# Substitutions in a minibinder against an Amycolatopsis YokE-like PH domain protein

The target was the YokE-like PH domain-containing protein from Amycolatopsis.

Target sequence: MPMPANARERCREFLEDGEVIQYLIPGISLYVDGVRTRAAFFIVVTDRAITVLYGGRFRRYSPKAVYDRVSRRTEIGPVEVHPSLGPVLSFARLHLEIDEEYVSAVRAANLEGAHDLPPDPLPDL

Starting binder sequence: SREEREELERVIGELIVFLDLINEYRAAGLEDDPDYLVDIRKAKELIAEIGRLSPEIRRRSKAYRIIAETLDRLEREAERRQ

Co-folded model of the target and the binder:
């Protein structure tokens, strides 16, 4: 799914004061906890954690609730490319369709989450 | 234990998502969609799991009782629509 307008600012409302967003990855679910259902989710990679936000189904996709929050060092993935669906990301009991442009962000977040690499700053949005 | 507490928090997070999905179906007037009933049944499974993970919540939480009773009613209503 394309990035909704003001998504970064809206996601920040669910984070701690001063928490810095490094990557923001939107997706549409194929499965949520084993149930085939479509809903928007946002994977928010910060300097402190990885926060997964639930974003609704039938209205404008906007963060509504914290679905999960895990260690920044947690690996995001795998990402598997499917012929008809494109990239599908597995994370936090979710299977999400993500646009191909976000595959590099997943890889970068994982690389920077390892102990040996400092995080890169996010580009201005 | 810490593992049980972490699992409880995870199941609560799942329940919150499915409760909101149910509300979104209702707000959109889509109660006849078979996926509405699927989501209700999943929410019922999740609240039952919360009760197994925390017998204290099952016994003492007013919210737990209200949610469980509401899901039972919504399930019966949705089944009549099918």

Nothing was measured experimentally, and all structures and effects on binding were computed predictions.

## The helical face toward target Val35, Tyr54 and Arg93

Arg2Glu/Val17Ile/Tyr25Ala/Val38Ser was predicted to be a much worse binder than the starting design. Binder Ile17 lay against target Tyr54 and Tyr67 as valine had, but Ala25 only grazed target Phe58, on which tyrosine had rested. Binder positions 2 and 38 made little or no contact in either form. Binder Glu24 also lost its hydrogen bond to the target Phe58 backbone, which may have contributed. The starting design remained the template, the best design so far and the basis for the next mutant.

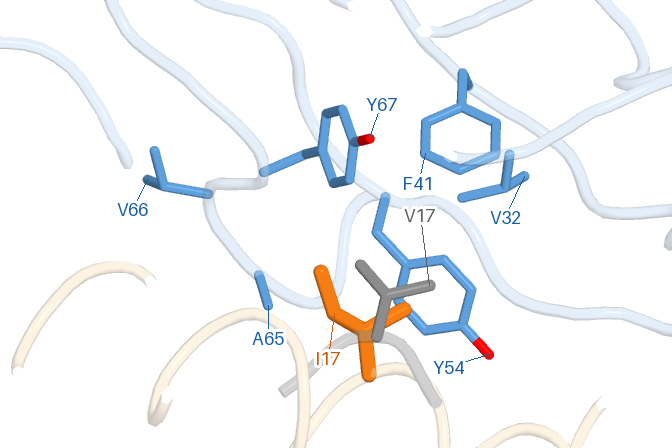
Val17Ile near target Phe41, Tyr54 and Tyr67, with the old side chain in gray, the new one in orange and target residues in blue. Each close-up shows one of several predicted models, with close polar atoms joined by dashes; the text follows the consensus of the predictions, so the two can differ.

With Glu45Arg, the binder was predicted to grip the target better, and this mutant became the template. The glutamate, in helix 2, had made no lasting contact, and arginine only brushed target Val35. So marginal a contact did not explain the gain.

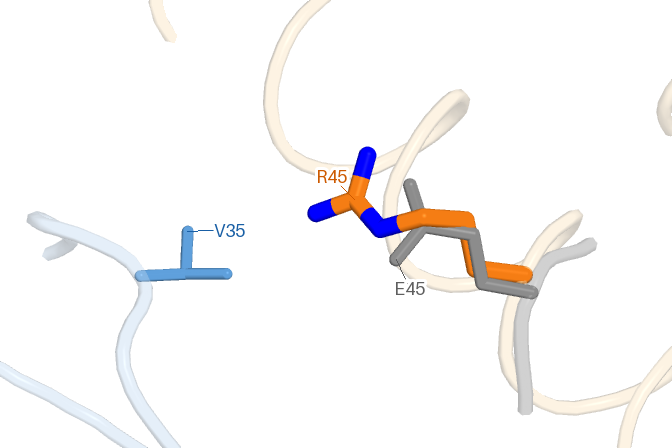
Glu45Arg beside target Val35.

For Arg10Tyr, the computed binding outlook was strongly negative. Binder Arg10, in helix 1, had lain against target Arg93 despite their like charges, an arrangement that flat guanidinium groups can adopt by stacking. With tyrosine there, the binder could not be placed reliably on the target.

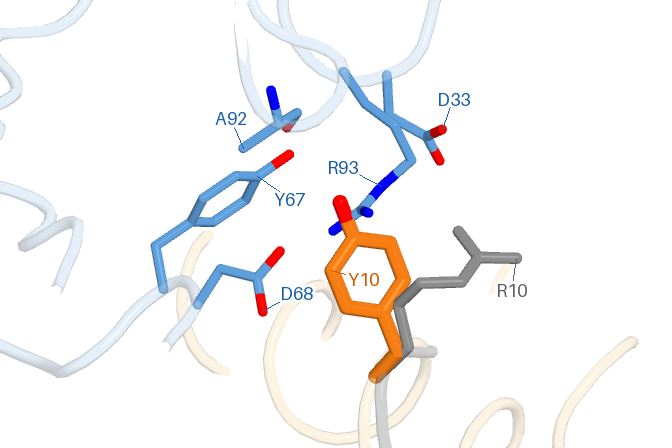
Arg10Tyr, superposed on the template pose, near target Asp33, Tyr67 and Arg93.

Arg10Glu was also predicted to be a far poorer binder. Glutamate could in principle have paired with target Arg93, yet no dependable complex emerged. The two position 10 mutants suggested that the reach or charge of arginine mattered more than the apparent repulsion.

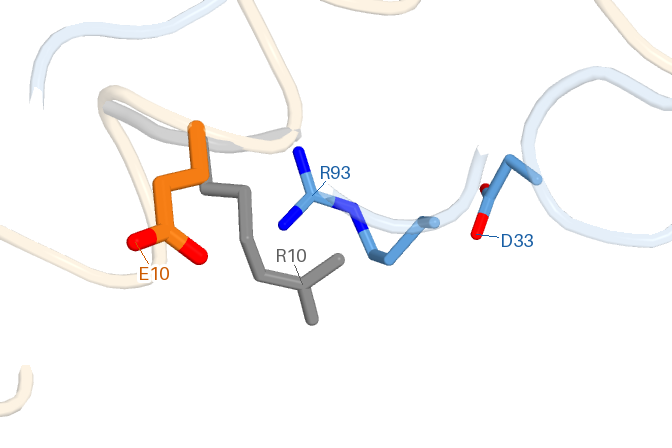
Arg10Glu, superposed on the template pose, with target Asp33 and Arg93.

With Val17Met/Phe18Trp/Arg45Met/Leu46Val, the modelled grip was about the same, and the template was kept. Binder Met17 reached target Val32 and Phe41 in addition to Tyr54 and Tyr67, while Trp18 covered target Val32, Val35 and Thr37 as phenylalanine had. Binder positions 45 and 46 lost faint contacts with target Val35 and Asp33, respectively. This largely nonpolar patch appeared to accommodate larger side chains, without net benefit in this combination.

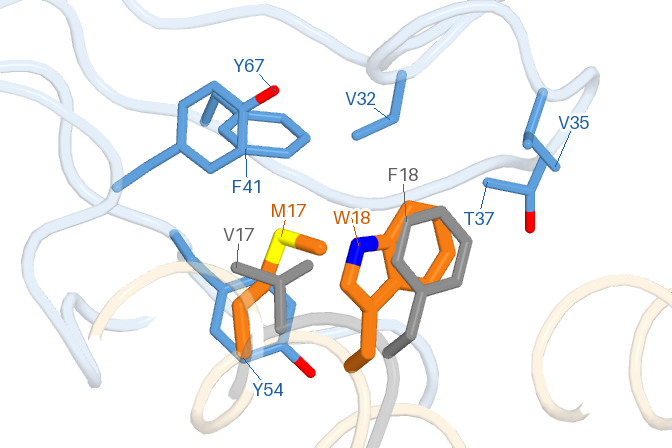
Val17Met and Phe18Trp among target Val32, Val35, Thr37, Phe41, Tyr54 and Tyr67.

## Polar contacts with target Asp33 and Lys64

The predicted outlook for Glu14Val/Val17Lys/Asp20Tyr/Val38Ala was very unfavorable, and its position on the target was uncertain. In the template, binder Glu14 and Asp20 had formed salt bridges with target Arg93 and Lys64 and hydrogen bonds with target Tyr67 and Tyr54, whereas Val38 was peripheral. Removing both carboxylates and placing a charge at the aromatic contact of binder Val17 were plausible, inseparable causes.

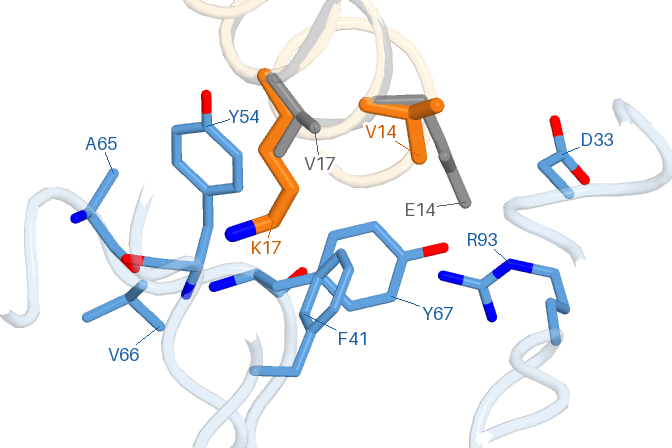
Glu14Val and Val17Lys, overlaid on the template pose, near target Asp33, Tyr54, Tyr67 and Arg93.

Glu9Asn/Glu14Phe/Asp20Glu/Glu24Trp was expected to be a much weaker binder and gave no credible complex. Binder Glu9 had lacked a stable partner, but the other positions all made salt bridges. Binder Glu24 had both paired with target Lys64 and hydrogen-bonded to the backbone of target Arg57 and Phe58, a dual role that tryptophan cannot fill.

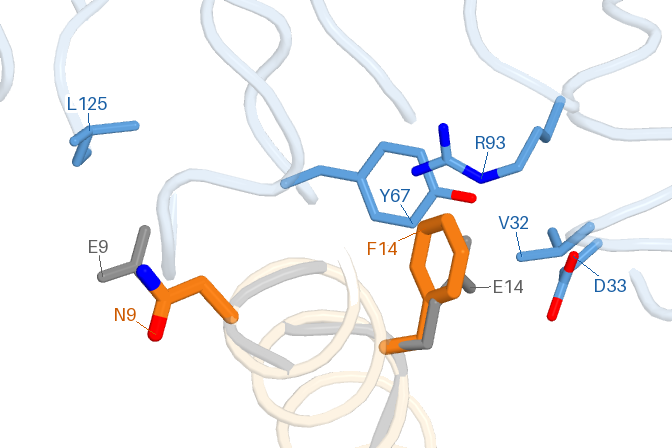
Glu14Phe and Glu9Asn, overlaid on the template pose, near target Asp33, Tyr67 and Arg93.

With Tyr25Leu/Ala28Ile/Asp39Leu/Lys42Tyr, the binder was predicted to hold the target far less well, and its placement was unresolved. Binder Tyr25 and Ala28 had contacted target Phe58, and Asp39 had hydrogen-bonded to target Thr37. Binder Lys42 had engaged both the carboxylate and the backbone of target Asp33, so losing its charge may have been part of the cost.

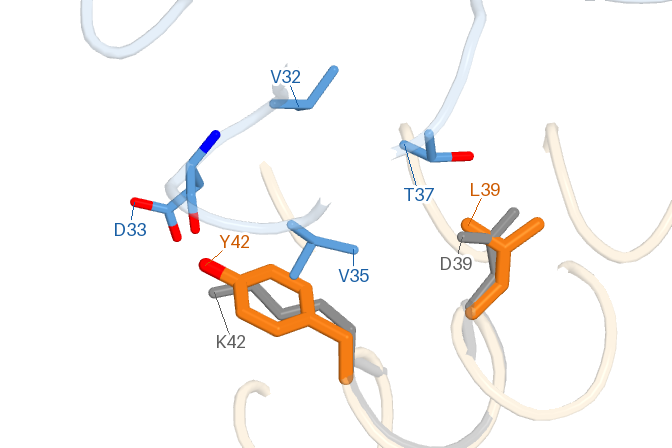
Asp39Leu and Lys42Tyr, overlaid on the template pose, with target Asp33, Val35 and Thr37.

## The aromatic surface around target Phe41 and Tyr67

For Gly13Ala/Val17Ile/Tyr25Ala/Asp39Tyr, the computed outlook was positive, and this mutant became the template. Binder Ala13 met target Tyr67, where glycine had made no stable contact, and Ile17 reached target Phe41 as well as Tyr54 and Tyr67. Binder Ala25 stayed against target Phe58. At binder position 39, tyrosine exchanged the hydrogen bond to target Thr37 for one to Arg57 and lay against target Val35 and Phe58.

Val17Ile and Tyr25Ala had also been part of the unfavorable first mutant, so the accompanying residues evidently mattered. Binder Tyr39 may have replaced aromatic contact given up at position 25, although no mutant isolated that effect.

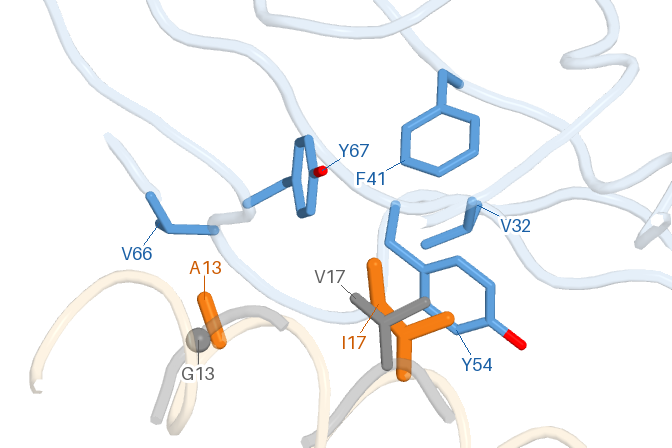
Val17Ile and Gly13Ala with target Phe41, Tyr54 and Tyr67.

Glu14Leu/Ile17Thr/Ala25Tyr/Arg45Glu was predicted to be a roughly neutral change and was not retained. Binder Leu14 gave up the salt bridge to target Arg93 but touched Tyr67, and Thr17 kept only target Tyr54. The restored binder Tyr25 met target Phe58, while Glu45 had no stable partner. A new salt bridge from binder Glu7 to target Arg93 may have offset the losses.

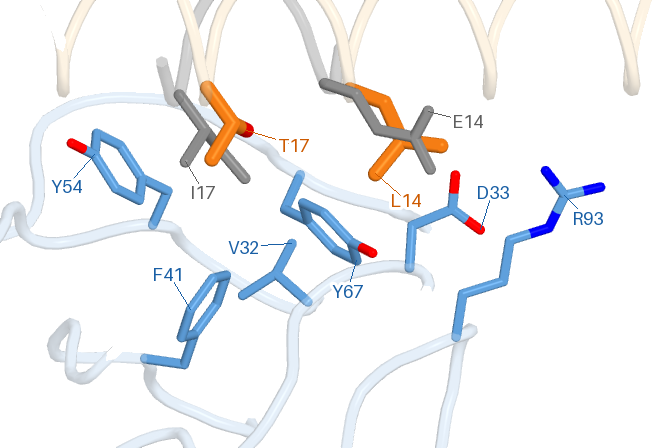
Glu14Leu and Ile17Thr with target Asp33, Phe41, Tyr54, Tyr67 and Arg93.

## The target Arg57–Arg59 loop and the interface periphery

With Leu21Trp/Glu24Leu/Leu30Thr/Arg45Ala, the predicted grip was much weaker, and no bound arrangement was convincing. Binder Leu21 had fitted against target Thr37, Tyr54 and Arg57, and Leu30 against target Phe58, while Arg45 had only skimmed the surface. Tryptophan may have crowded its site, and leucine at binder position 24 could not reproduce the hydrogen bonds or salt bridge of glutamate.

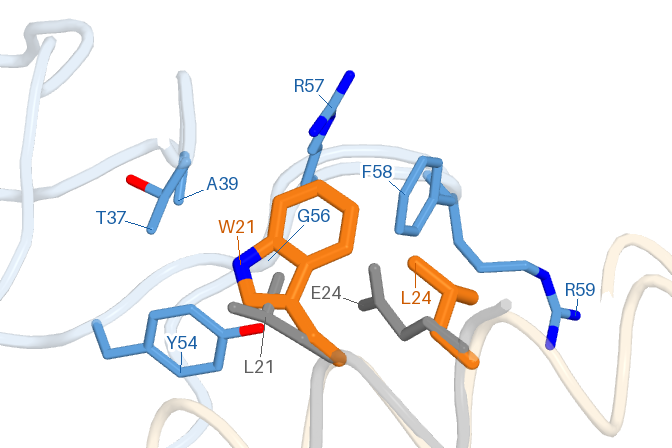
Glu24Leu and Leu21Trp, superposed on the template pose, near target Thr37, Tyr54, Arg57 and Phe58.

The modelled outlook for Ile17Leu/Glu24Pro/Leu30Gly/Lys42Glu was sharply negative, with no well-defined complex. Binder Leu17 preserved nonpolar character, but proline removed the Glu24 carboxylate and probably strained helix 1. Binder Gly30 had no side chain to offer target Phe58, and Glu42 would have faced the like charge of target Asp33.

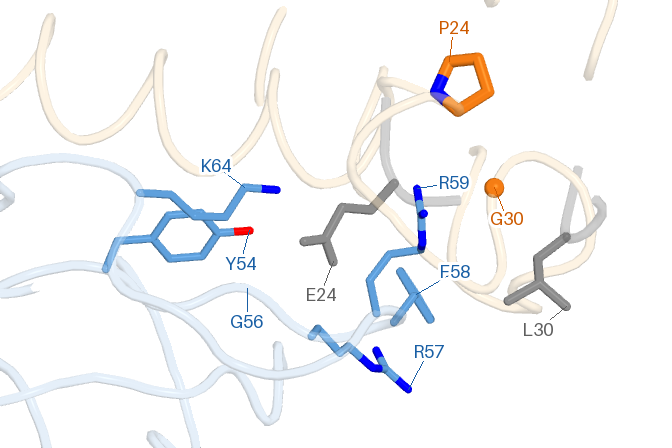
Glu24Pro and Leu30Gly, superposed on the template pose, near target Arg57, Phe58, Arg59 and Lys64.

Ile50Val was computed to be essentially neutral and was not carried forward. Neither side chain at this helix 2 position made lasting contact with the target, consistent with little effect from removing one methyl group.

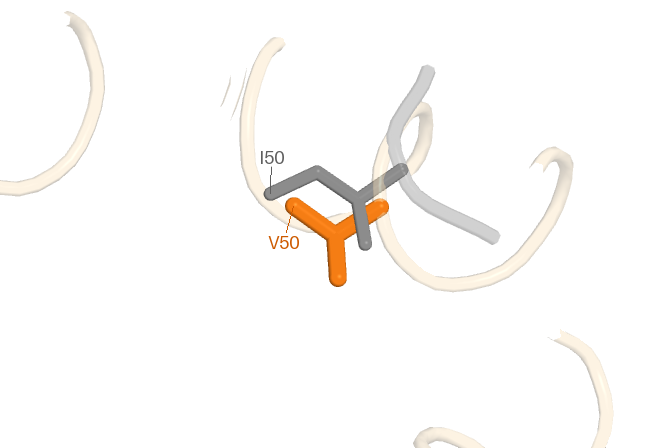
Ile50Val, with no target residue near enough to be shown.

With Glu14Met/Leu21Tyr/Glu24Lys/Leu30Val, the binder was expected to grip far more weakly and could not be positioned with confidence. Binder Lys24 would have brought a positive charge toward target Lys64, the former partner of glutamate. Loss of the binder Glu14 salt bridge, added bulk at position 21 and a shorter reach toward target Phe58 could also have contributed.

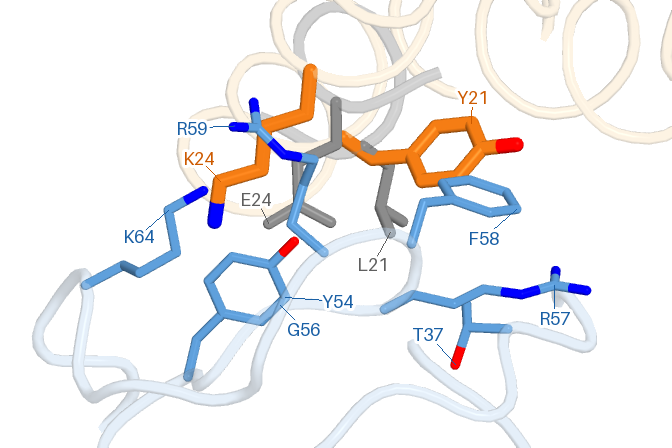
Glu24Lys and Leu21Tyr, superposed on the template pose, near target Tyr54, Arg57, Phe58 and Lys64.

## Helix 1 along target Tyr54 and Lys64

For Phe18Met/Asp20Trp/Ala27Gln/Leu30Phe, the predicted outlook was strongly negative. Binder Trp20 lay against target Tyr54, Ala65 and Tyr67, but lacked the hydrogen bond to Tyr54 and salt bridge to Lys64 that aspartate had made. Binder Met18 touched target Val32 and Asp33, giving up Val35 and Thr37, while positions 27 and 30 kept their partners. Binder Ile17 also lost target Phe41 and Tyr54, suggesting that the new aromatic contacts came at the expense of the existing fit.

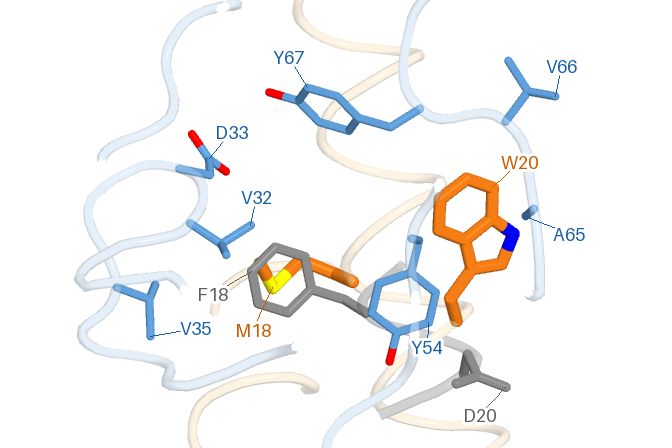
Asp20Trp and Phe18Met with target Val32, Asp33, Tyr54, Ala65 and Tyr67.

Ile17Trp/Phe18Ile/Glu24Phe/Ala27Asn was modelled as a much worse binder, and it sat differently on the target. Binder Phe24 left the loop for target Tyr54, Val66 and Tyr67, while Trp17 met target Ser29, Val35, Thr37, Phe41 and Leu94. Binder Ile18 kept only target Thr37, and Asn27 lost a faint contact with target Arg59. The new packing apparently did not make up for the original interactions.

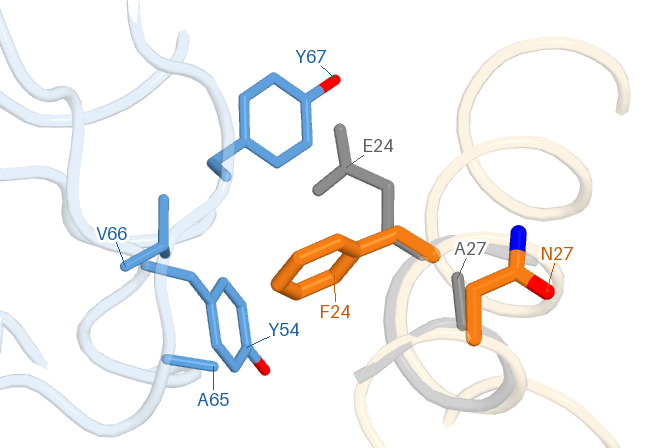
Glu24Phe and Ala27Asn near target Tyr54, Val66 and Tyr67, with the template superposed on the mutant pose.

With Glu24Arg, the predicted grip was far weaker, and no reliable complex was obtained. This mutant isolated binder position 24. Arginine could neither accept hydrogen bonds from the backbone of target Arg57 and Phe58 nor pair with target Lys64, supporting the inference that this site needed a carboxylate.

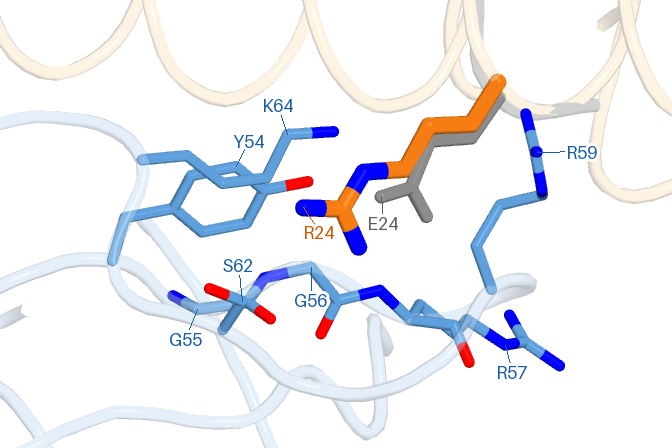
Glu24Arg, superposed on the template pose, near target Gly56, Arg57, Arg59 and Lys64.

## The whole interface

The best design was Gly13Ala/Val17Ile/Tyr25Ala/Asp39Tyr/Glu45Arg, which was predicted to bind far better than the starting design and had a confidently modelled interface.

Final binder sequence: SREEREELERVIAELIIFLDLINEARAAGLEDDPDYLVYIRKAKRLIAEIGRLSPEIRRRSKAYRIIAETLDRLEREAERRQ

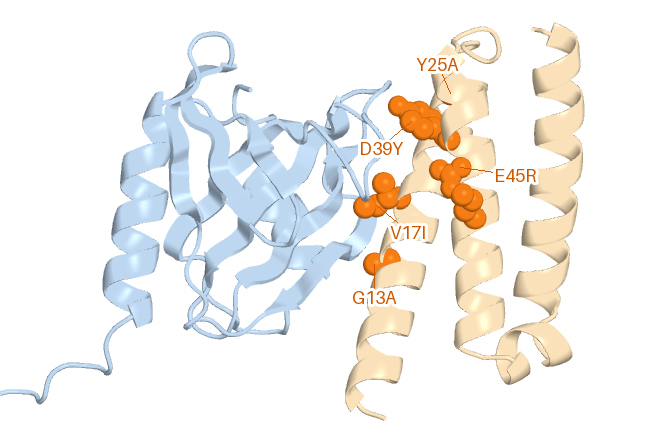
The final complex, with the target in pale blue, the binder in pale orange and side chains that differ from the start as orange spheres.

The predictions most clearly favored keeping binder Glu24, which engaged the target loop backbone and Lys64, and binder Arg10, despite its like-charged neighbor. They also favored binder Asp20 against target Tyr54 and Lys64, Lys42 against target Asp33, and leucines at binder positions 21 and 30, although these were changed only in combination. Binder Glu14 was replaceable in one mutant, where another glutamate paired with target Arg93.

For packing, the favored combination placed binder Ala13 and Ile17 on the target's aromatic strands, an aromatic residue at position 18 over target Val32 and Val35, and Ala25 and Tyr39 beside target Phe58. Binder Arg45 was favored when introduced alone, for no evident structural reason. The predictions argued against replacing binder Glu24, reversing a charge merely because a like charge lay nearby, and trading the polar anchors at binder positions 20, 24 and 42 for bulky nonpolar contact.